The target was a bacterial DUF86 domain-containing protein.

Target sequence: MSERNWRLFLLDIRESASRVLEYAGSMSREEFLGDSKTVDAVIRNLAIIGEAAKKVPADIRRRYPAVEWKKMAGLRDIVVHDYFGIDEDIIWDVVSVKMPELLQQIEWLTGELSST

Starting minibinder sequence: GIIEEILEGIDEVLDDLREVIGDEEVYEKMLAKVIALIESGNVTAPQIFDVALDVLQDLEEVDDDQSREILDLFIELYILIDAYNKEMRANQ

The predicted pose of the binder on its target:
Amino acid sequence: MSERNWRLFLLDIRESASRVLEYAGSMSREEFLGDSKTVDAVIRNLAIIGEAAKKVPADIRRRYPAVEWKKMAGLRDIVVHDYFGIDEDIIWDVVSVKMPELLQQIEWLTGELSST
Amino acid sequence: GIIEEILEGIDEVLDDLREVIGDEEVYEKMLAKVIALIESGNVTAPQIFDVALDVLQDLEEVDDDQSREILDLFIELYILIDAYNKEMRANQ
């Protein structure tokens, strides 16, 4: 993978993370979980993030350990099981806690690469 | 009693995870995290999901079927650990 090509995966991650926050970032938990179109759109973007993170070469991922590549790659594998609200708690934690943190990490990395 | 039955269920799920994970070092690392969650006395589903994500990352090569089976086992594990912690509090 050329260095320029893997940067396109970073742009995909940033765009998809931004969309998750655009769709759901101002919602309450009850508003989010009651809006099946938004939940479906969030899940699709989580899969995009995870797939793109897997395509970033391992040596690049090791070079920038401040980015939580493990969390990003695993987001593709979120399984929706409505059993005692378990999947709802996981998805809401991703939207409300993980996604803001992951977006900050990717934006930091994008800024680092632009300044060089 | 019921606590012993829950612990037996946890052991069975952990045995299934050992088989599906296949890598002993990844399994032992995961087990240490699971034991810490049990000892905390109050596990949450996001915490168990985080452990599952760590396992998937530590297994350099995992296909979609293996990934799905691991996640399903972690959901079962969460249910059992949550039940264990609730039963322990009710008995104190």
């Amino acid at each position: 993978m050329s260095e320029r090509n893997w940067r396109l995966f970073l742009l995909d991650i940033r765009e998809s993370a931004s969309r998750v926050l655009e769709y759901a970032g101002s919602m309450s938990r009850e508003e989010f979980l009651g809006d099946s179109k938004t939940v479906d759109a969030v899940i699709r973007n989580l899969a995009i993030i995870g797939e793109a993170a897997k395509k970033v070469p391992a040596d690049i991922r090791r070079r920038y350990p401040a980015v939580e590549w493990k969390k990003m790659a695993g987001l593709r594998d979120i399984v929706v099981h409505d059993y005692f609200g378990i999947d709802e708690d996981i998805i809401w934690d991703v939207v409300s806690v993980k996604m803001p943190e992951l977006l900050q990490q990717i934006e930091w990395l994008t800024g680092e690469l632009s300044s060089t | 009693g019921i606590i012993e039955e829950i612990l037996e269920g946890i052991d069975e799920v952990l045995d299934d995870l050992r088989e599906v994970i296949g890598d002993e070092e990844v399994y032992e690392k995961m087990l240490a995290k699971v034991i810490a969650l049990i000892e905390s006395g109050n596990v949450t589903a996001p915490q168990i999901f985080d452990v599952a994500l760590d396992v998937l990352q530590d297994l350099e090569e995992v296909d979609d079927d293996q990934s799905r089976e691991i996640l399903d086992l972690f959901i079962e594990l969460y249910i059992l650990i949550d039940a264990y912690n609730k039963e322990m509090r009710a008995n104190q």

All structures and binding effects described here were predicted by computation, and none was measured in an experiment.

The first variant paired L71→R with Y78→M in the binder's fourth helix, and it scored far below the starting design. L71 had rested against target D77, and Y78 against target I86. Arginine might seem a natural partner for an aspartate, but the variant could not be placed reliably on the target, and neither mutation could be blamed alone. The starting design remained the incumbent, the best design so far.

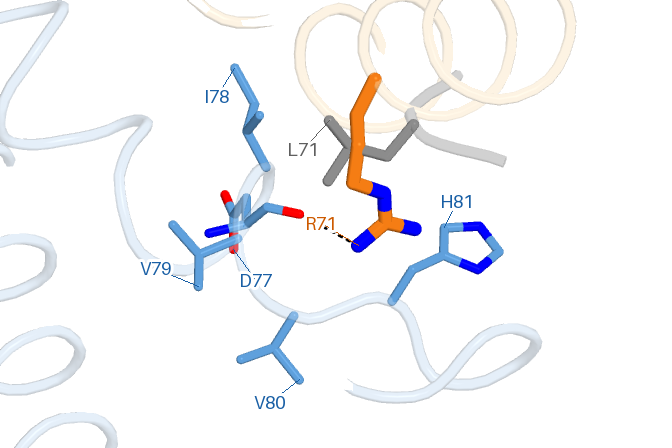
L71→R is shown with the old side chain gray, the new one orange, and target D77, I78, V79, V80 and H81 blue. Dashes in these pictures mark polar contacts in a single prediction; some don't hold up in repeat predictions, and the text doesn't count them.

Combining A45→W in helix 3 with D64→W and D72→F in helix 4 was predicted to be very damaging. A45 had touched target I90, D64 had formed a salt bridge with target R76, and D72 had hydrogen-bonded to target H81. No dependable binding mode emerged, perhaps because the rings removed two polar pairings while crowding a spot suited to alanine.

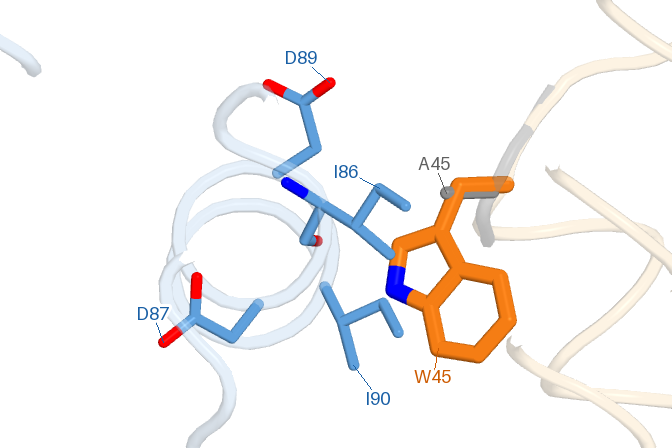
A45→W is overlaid on the incumbent's pose, near target I86, D89 and I90.

L56→N in helix 3, with I70→M and D72→L in helix 4, brought a large predicted loss. Of the original residues, only D72 had a steady contact, its hydrogen bond to target H81, which a leucine side chain cannot make. The other mutations might have disturbed the binder's own packing, but the modelled complex was too uncertain to tell.

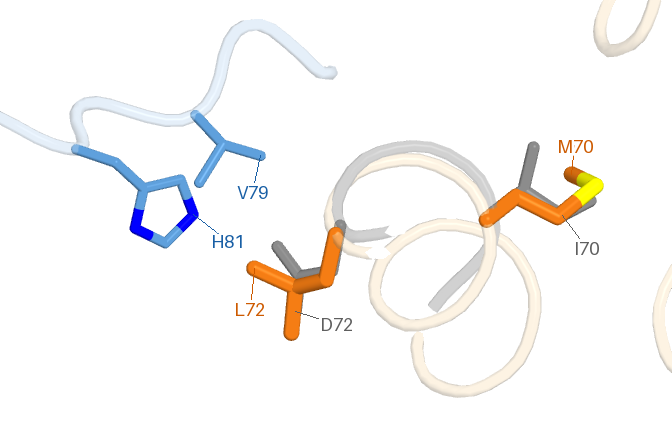
D72→L and I70→M are superimposed on the incumbent's pose, with target V79 and H81.

A variant carrying F49→W and D50→Q in helix 3 scored far below the incumbent and had no convincing placement. F49 had lain against the hydrophobic target residues I78 and I90, while D50 paired with target K98. Tryptophan may have been too large for that patch, and glutamine lacked the charge needed for the salt bridge.

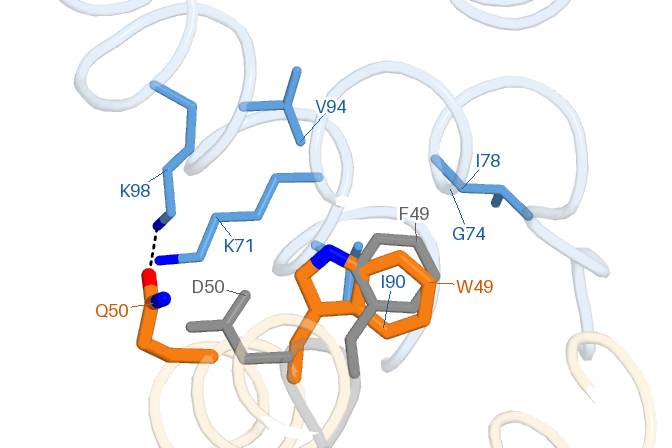
F49→W and D50→Q appear with target I78, I90, V94 and K98.

Together, Q57→S in helix 3 and R68→E in helix 4 were predicted to be harmful. Q57 had leaned on target K70 and hydrogen-bonded to its backbone, whereas R68 only grazed target D77. The new contacts were unresolved, but serine might have fallen short of that backbone, and glutamate might have been repelled by the aspartate.

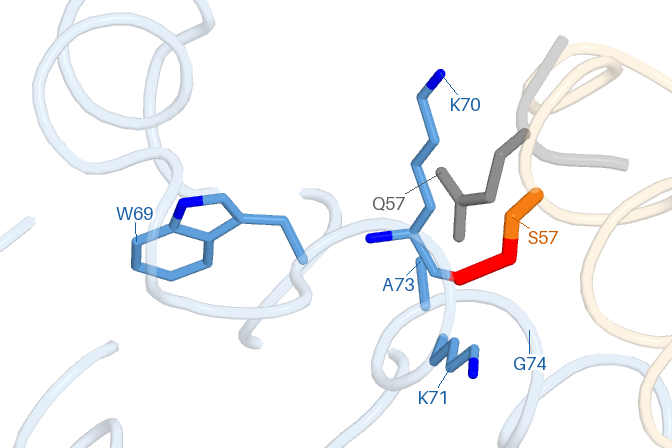
Q57→S is drawn beside target W69, K70 and K71.

On its own, D72→E in helix 4 was predicted to be harmless, scoring about level with the incumbent. The longer acid lost the hydrogen bond to target H81 and found no steady replacement, suggesting that this bond contributed little in the starting design. The mutation was not kept.

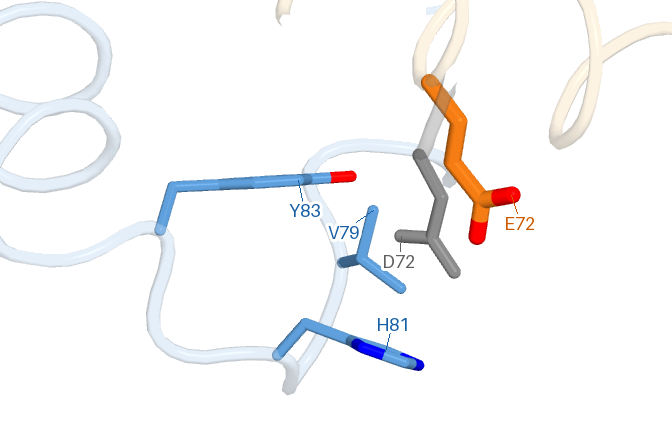
D72→E is shown near target V79, H81 and Y83.

Two tyrosines in helix 3, F49→Y and Q57→Y, gave a predicted loss and left the binder's position in doubt. The first brought a hydroxyl to a ring that had faced target I78 and I90, which can be costly without a polar partner. The second replaced the flexible amide that had reached the backbone of target K70. Either could have been responsible.

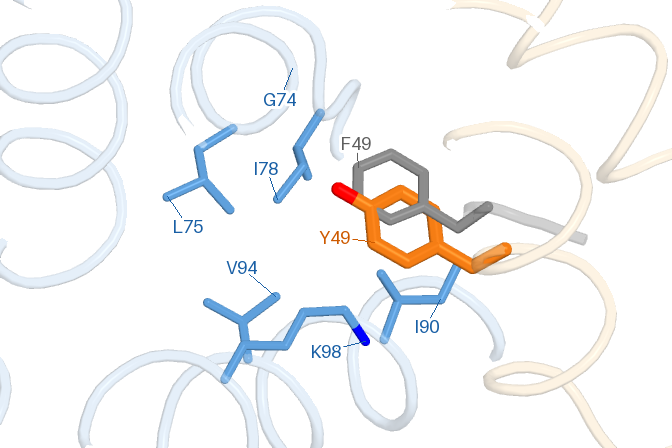
F49→Y appears among target L75, I78, I90 and V94.

The single mutation D64→F in helix 4 scored below the incumbent. It removed the acid that had paired with target R76, and no trustworthy complex was obtained. With nothing else changed, the result suggested that a negative charge suited this site better than a hydrophobic ring.

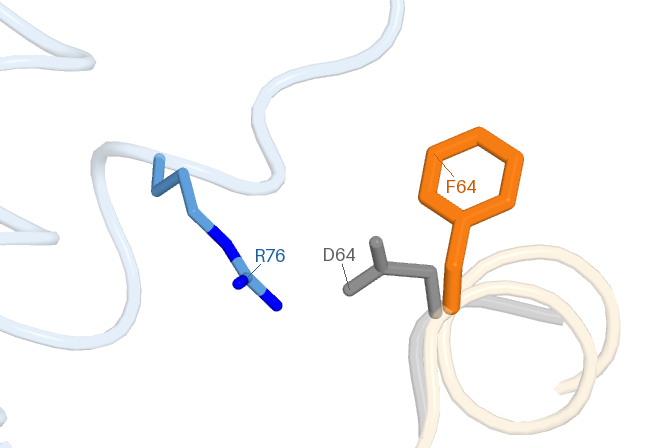
D64→F is laid onto the incumbent's pose beside target R76.

L71→Y, also in helix 4, was predicted to be advantageous. Leucine had contacted only target D77. Tyrosine kept that contact, extended to target I78 and H81, and hydrogen-bonded to target D87. Its ring probably covered more of the surface while delivering a hydroxyl to a suitable acceptor. This variant became the incumbent.

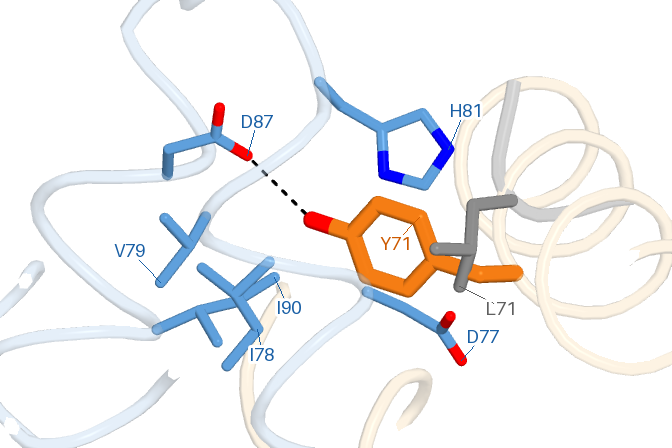
L71→Y is shown with target D77, I78, H81 and D87.

Adding A52→H in helix 3 and D72→E in helix 4 produced a large predicted gain. Alanine had made no lasting contact, but H52 hydrogen-bonded to target D77, and E72 retained the bond to target H81. Nearby, binder R68 gained a hydrogen bond to the backbone of target R76, while binder Y71 lost its packing against target H81.

The earlier neutral result for D72→E made the histidine's new bond a tempting explanation. However, that test had preceded L71→Y, so the credit could not be divided. Both mutations were carried forward.

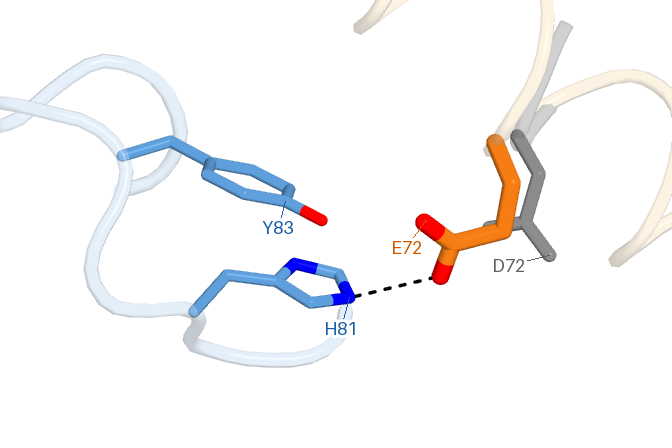
D72→E is drawn next to target H81 and Y83.

A45→L and F49→N in helix 3, with R68→E in helix 4, scored far below the new incumbent. A45 had touched target I90, and F49 had by now nestled among target L75, I78, I90 and K98. R68 had engaged target R76 and D77. The variant had no clear binding mode. Plausibly, small, polar asparagine left the hydrophobic patch uncovered, while glutamate brought an unwelcome charge toward target D77.

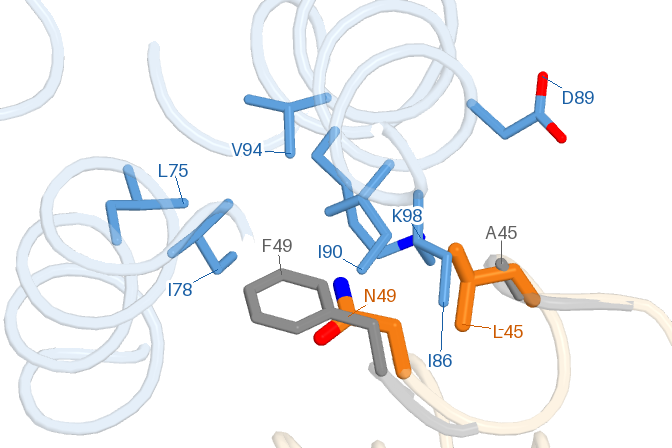
F49→N and A45→L appear with target L75, I78, I90 and K98.

Y78→F in helix 4 was predicted to be tolerated, with no appreciable change. Both rings lay against target I86, so the hydroxyl appeared dispensable at this nonpolar contact. The incumbent kept its tyrosine.

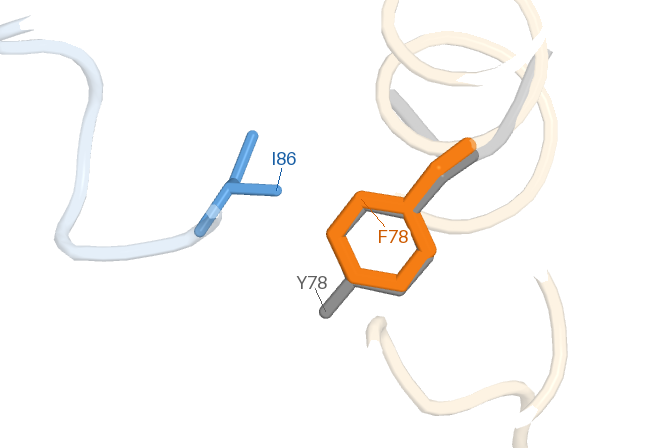
Y78→F is shown beside target I86.

Introducing E60→Y in the loop before helix 4 and S67→Y within that helix was predicted to be very harmful. E60 had hydrogen-bonded through its backbone to target K70, and S67 had bonded to target D77. A bulky ring may not have fitted where serine approached so closely, though the uncertain structure left the loop mutation under suspicion too.

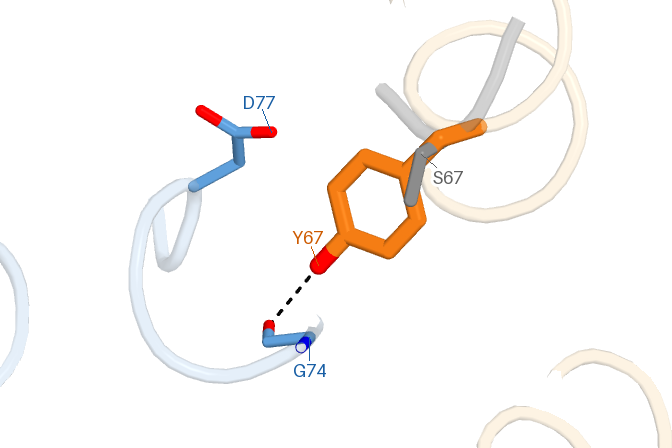
S67→Y is drawn with target G74 and D77.

The helix 3 pair F49→I and L56→N led to a large predicted loss. Isoleucine kept only target I90, giving up target L75, I78 and K98. N56, like the leucine before it, merely brushed target K70, G74 and D77. Binder D64 gained packing against target R76, but binder Y71 lost its bond to target D87, and binder I75 parted from target I86. The shorter, branched residue probably covered the patch poorly, although its effect was not isolated.

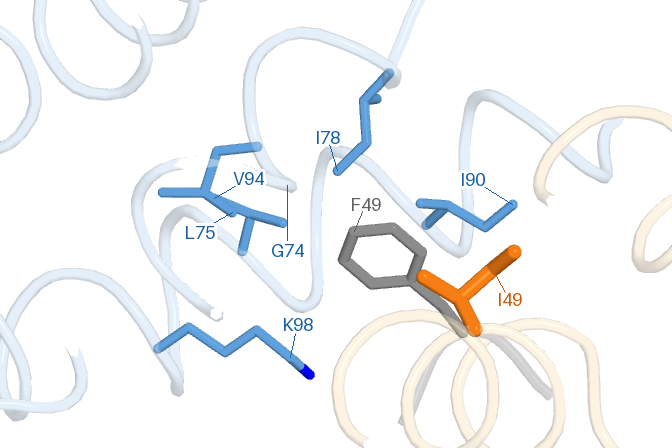
F49→I appears among target L75, I78, I90 and K98.

With I75→F and I79→A in helix 4, the design scored far below the incumbent. Both isoleucines had contacted target I86, and I75 also met target Y83. F75 instead lay against target F84 and D87, while A79 had no steady partner.

Binder R68 lost its hold on target R76 and D77, and binder Y71 lost its bond to target D87. New packing of binder D64 on target K54 and binder Y71 on target H81 apparently did not compensate. Redistributing bulk may have shifted how the whole helix sat.

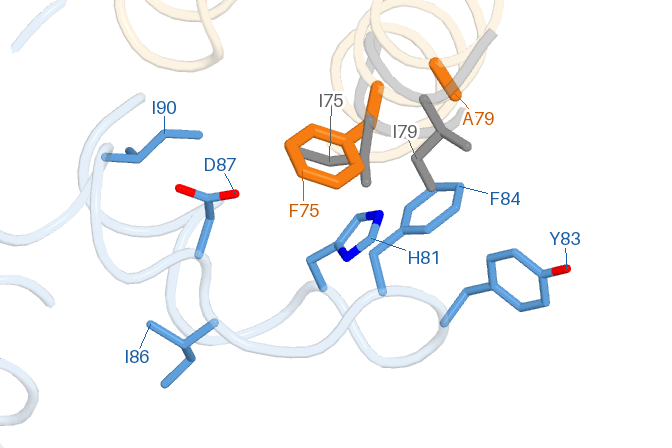
I75→F and I79→A are shown with target Y83, F84, I86 and D87.

I2→V in helix 1, with A83→E and K86→E in helix 4, was predicted to be helpful. None of these binder positions had a steady target contact before or after. Elsewhere, binder R68 gained a hydrogen bond to the backbone of target D77, and its charge no longer sat close to that of target R76. A more negative binder surface or subtle repacking might have contributed, but the contacts gave no direct explanation. All three mutations joined the incumbent.

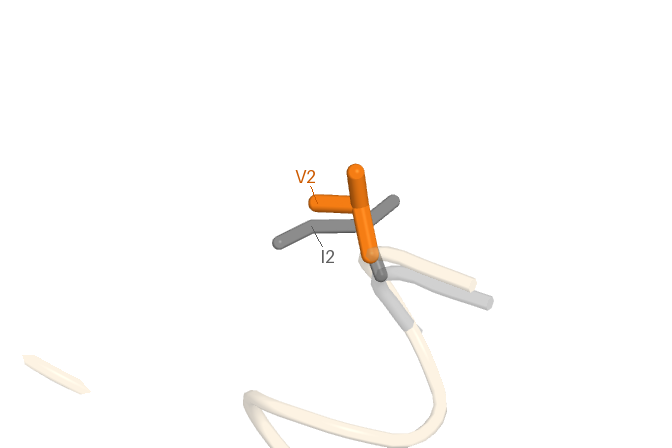
I2→V is shown with no target residue near enough to draw.

H52→N in helix 3, combined with D64→Y and Y71→M in helix 4, was predicted to be severely damaging. H52 and Y71 had hydrogen-bonded to target D77 and D87, respectively, and D64 had formed salt bridges with target K54 and R76. The variant could not be positioned with confidence. Asparagine's shorter reach, tyrosine's lack of charge and methionine's missing hydroxyl could each have mattered.

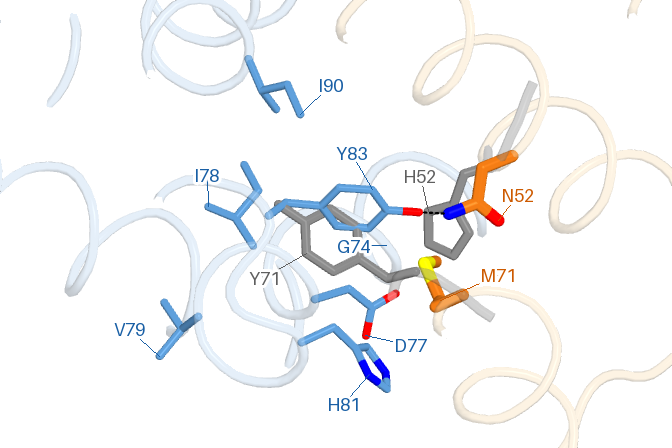
Y71→M and H52→N appear with target G74, D77, I78 and H81.

A variant with L53→R and L56→E in helix 3 and E72→H in helix 4 scored far below the incumbent. L53 had rested on target K71, G74 and K98, so arginine risked repulsion from the lysines. L56 had skimmed target D77, an unpromising neighbor for glutamate, and E72 had bonded to target H81. Without a credible complex, these possible causes could not be separated.

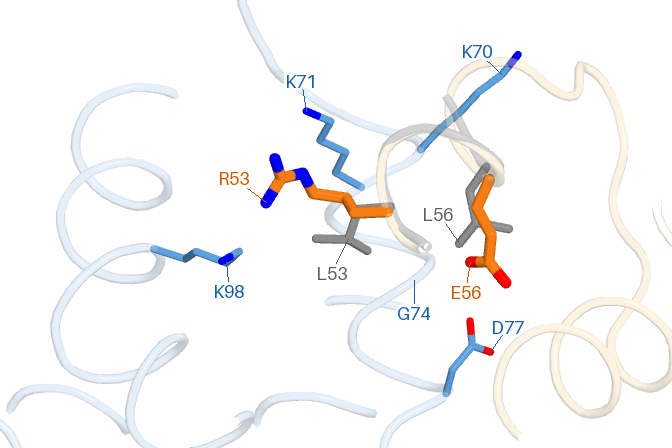
L53→R and L56→E are overlaid on the incumbent's pose, near target K70, K71, D77 and K98.

Q57→Y alone, in helix 3, gave a large predicted loss. Glutamine had lain against target K71 in the incumbent, and the variant had no well-defined placement. Serine and tyrosine had both appeared here in earlier losing pairs, consistent with a site that preferred glutamine's combination of reach and flexibility.

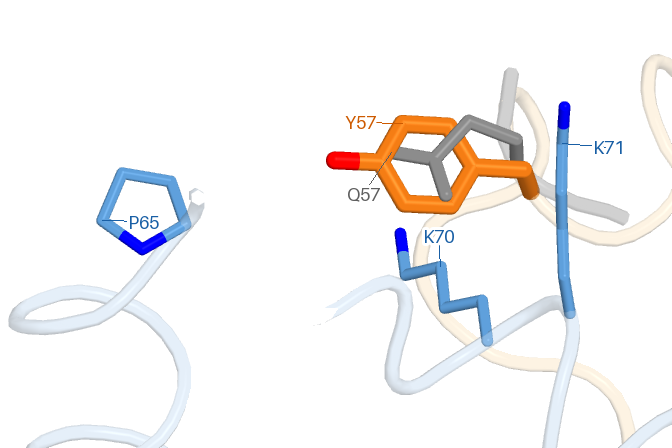
Q57→Y is superimposed on the incumbent's pose, with target P65, K70 and K71.

The best design overall carried I2→V, A52→H, L71→Y, D72→E, A83→E and K86→E. It scored far above the starting design, and its interface was predicted with confidence.

Final sequence: GVIEEILEGIDEVLDDLREVIGDEEVYEKMLAKVIALIESGNVTAPQIFDVHLDVLQDLEEVDDDQSREIYELFIELYILIDEYNEEMRANQ

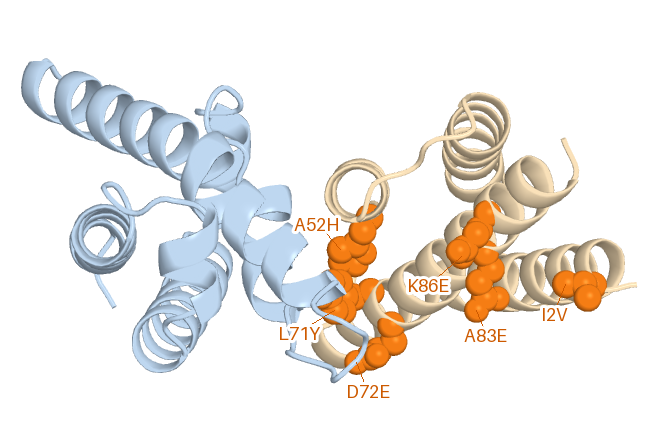
The whole final complex is shown with the target pale blue, the binder pale orange and the mutated side chains as orange spheres.

The predictions favored a binder that presented hydrophobic residues along helices 3 and 4, flanked by well-matched polar groups. On helix 3, F49 covered target L75, I78, I90 and K98, accompanied by a small A45 and a nonpolar L53. On helix 4, I75 and I79 met target Y83 and I86, and either tyrosine or phenylalanine served at position 78.

Among the binder's polar contacts, the clearest preferences were for tyrosine at 71, reaching target D87, and an acid at 64, facing target K54 and R76. The favored design also surrounded target D77 with H52, S67 and R68, paired D50 and D54 with target K98 and K71, respectively, and offered E72 to target H81.

The predictions argued against tyrosine at binder position 57 and aromatic rings at 64. Less directly, since these mutations came in combinations, they also disfavored replacing F49, enlarging A45 or S67, reversing the charge of R68, placing arginine at 53 or 71, and redistributing bulk between I75 and I79.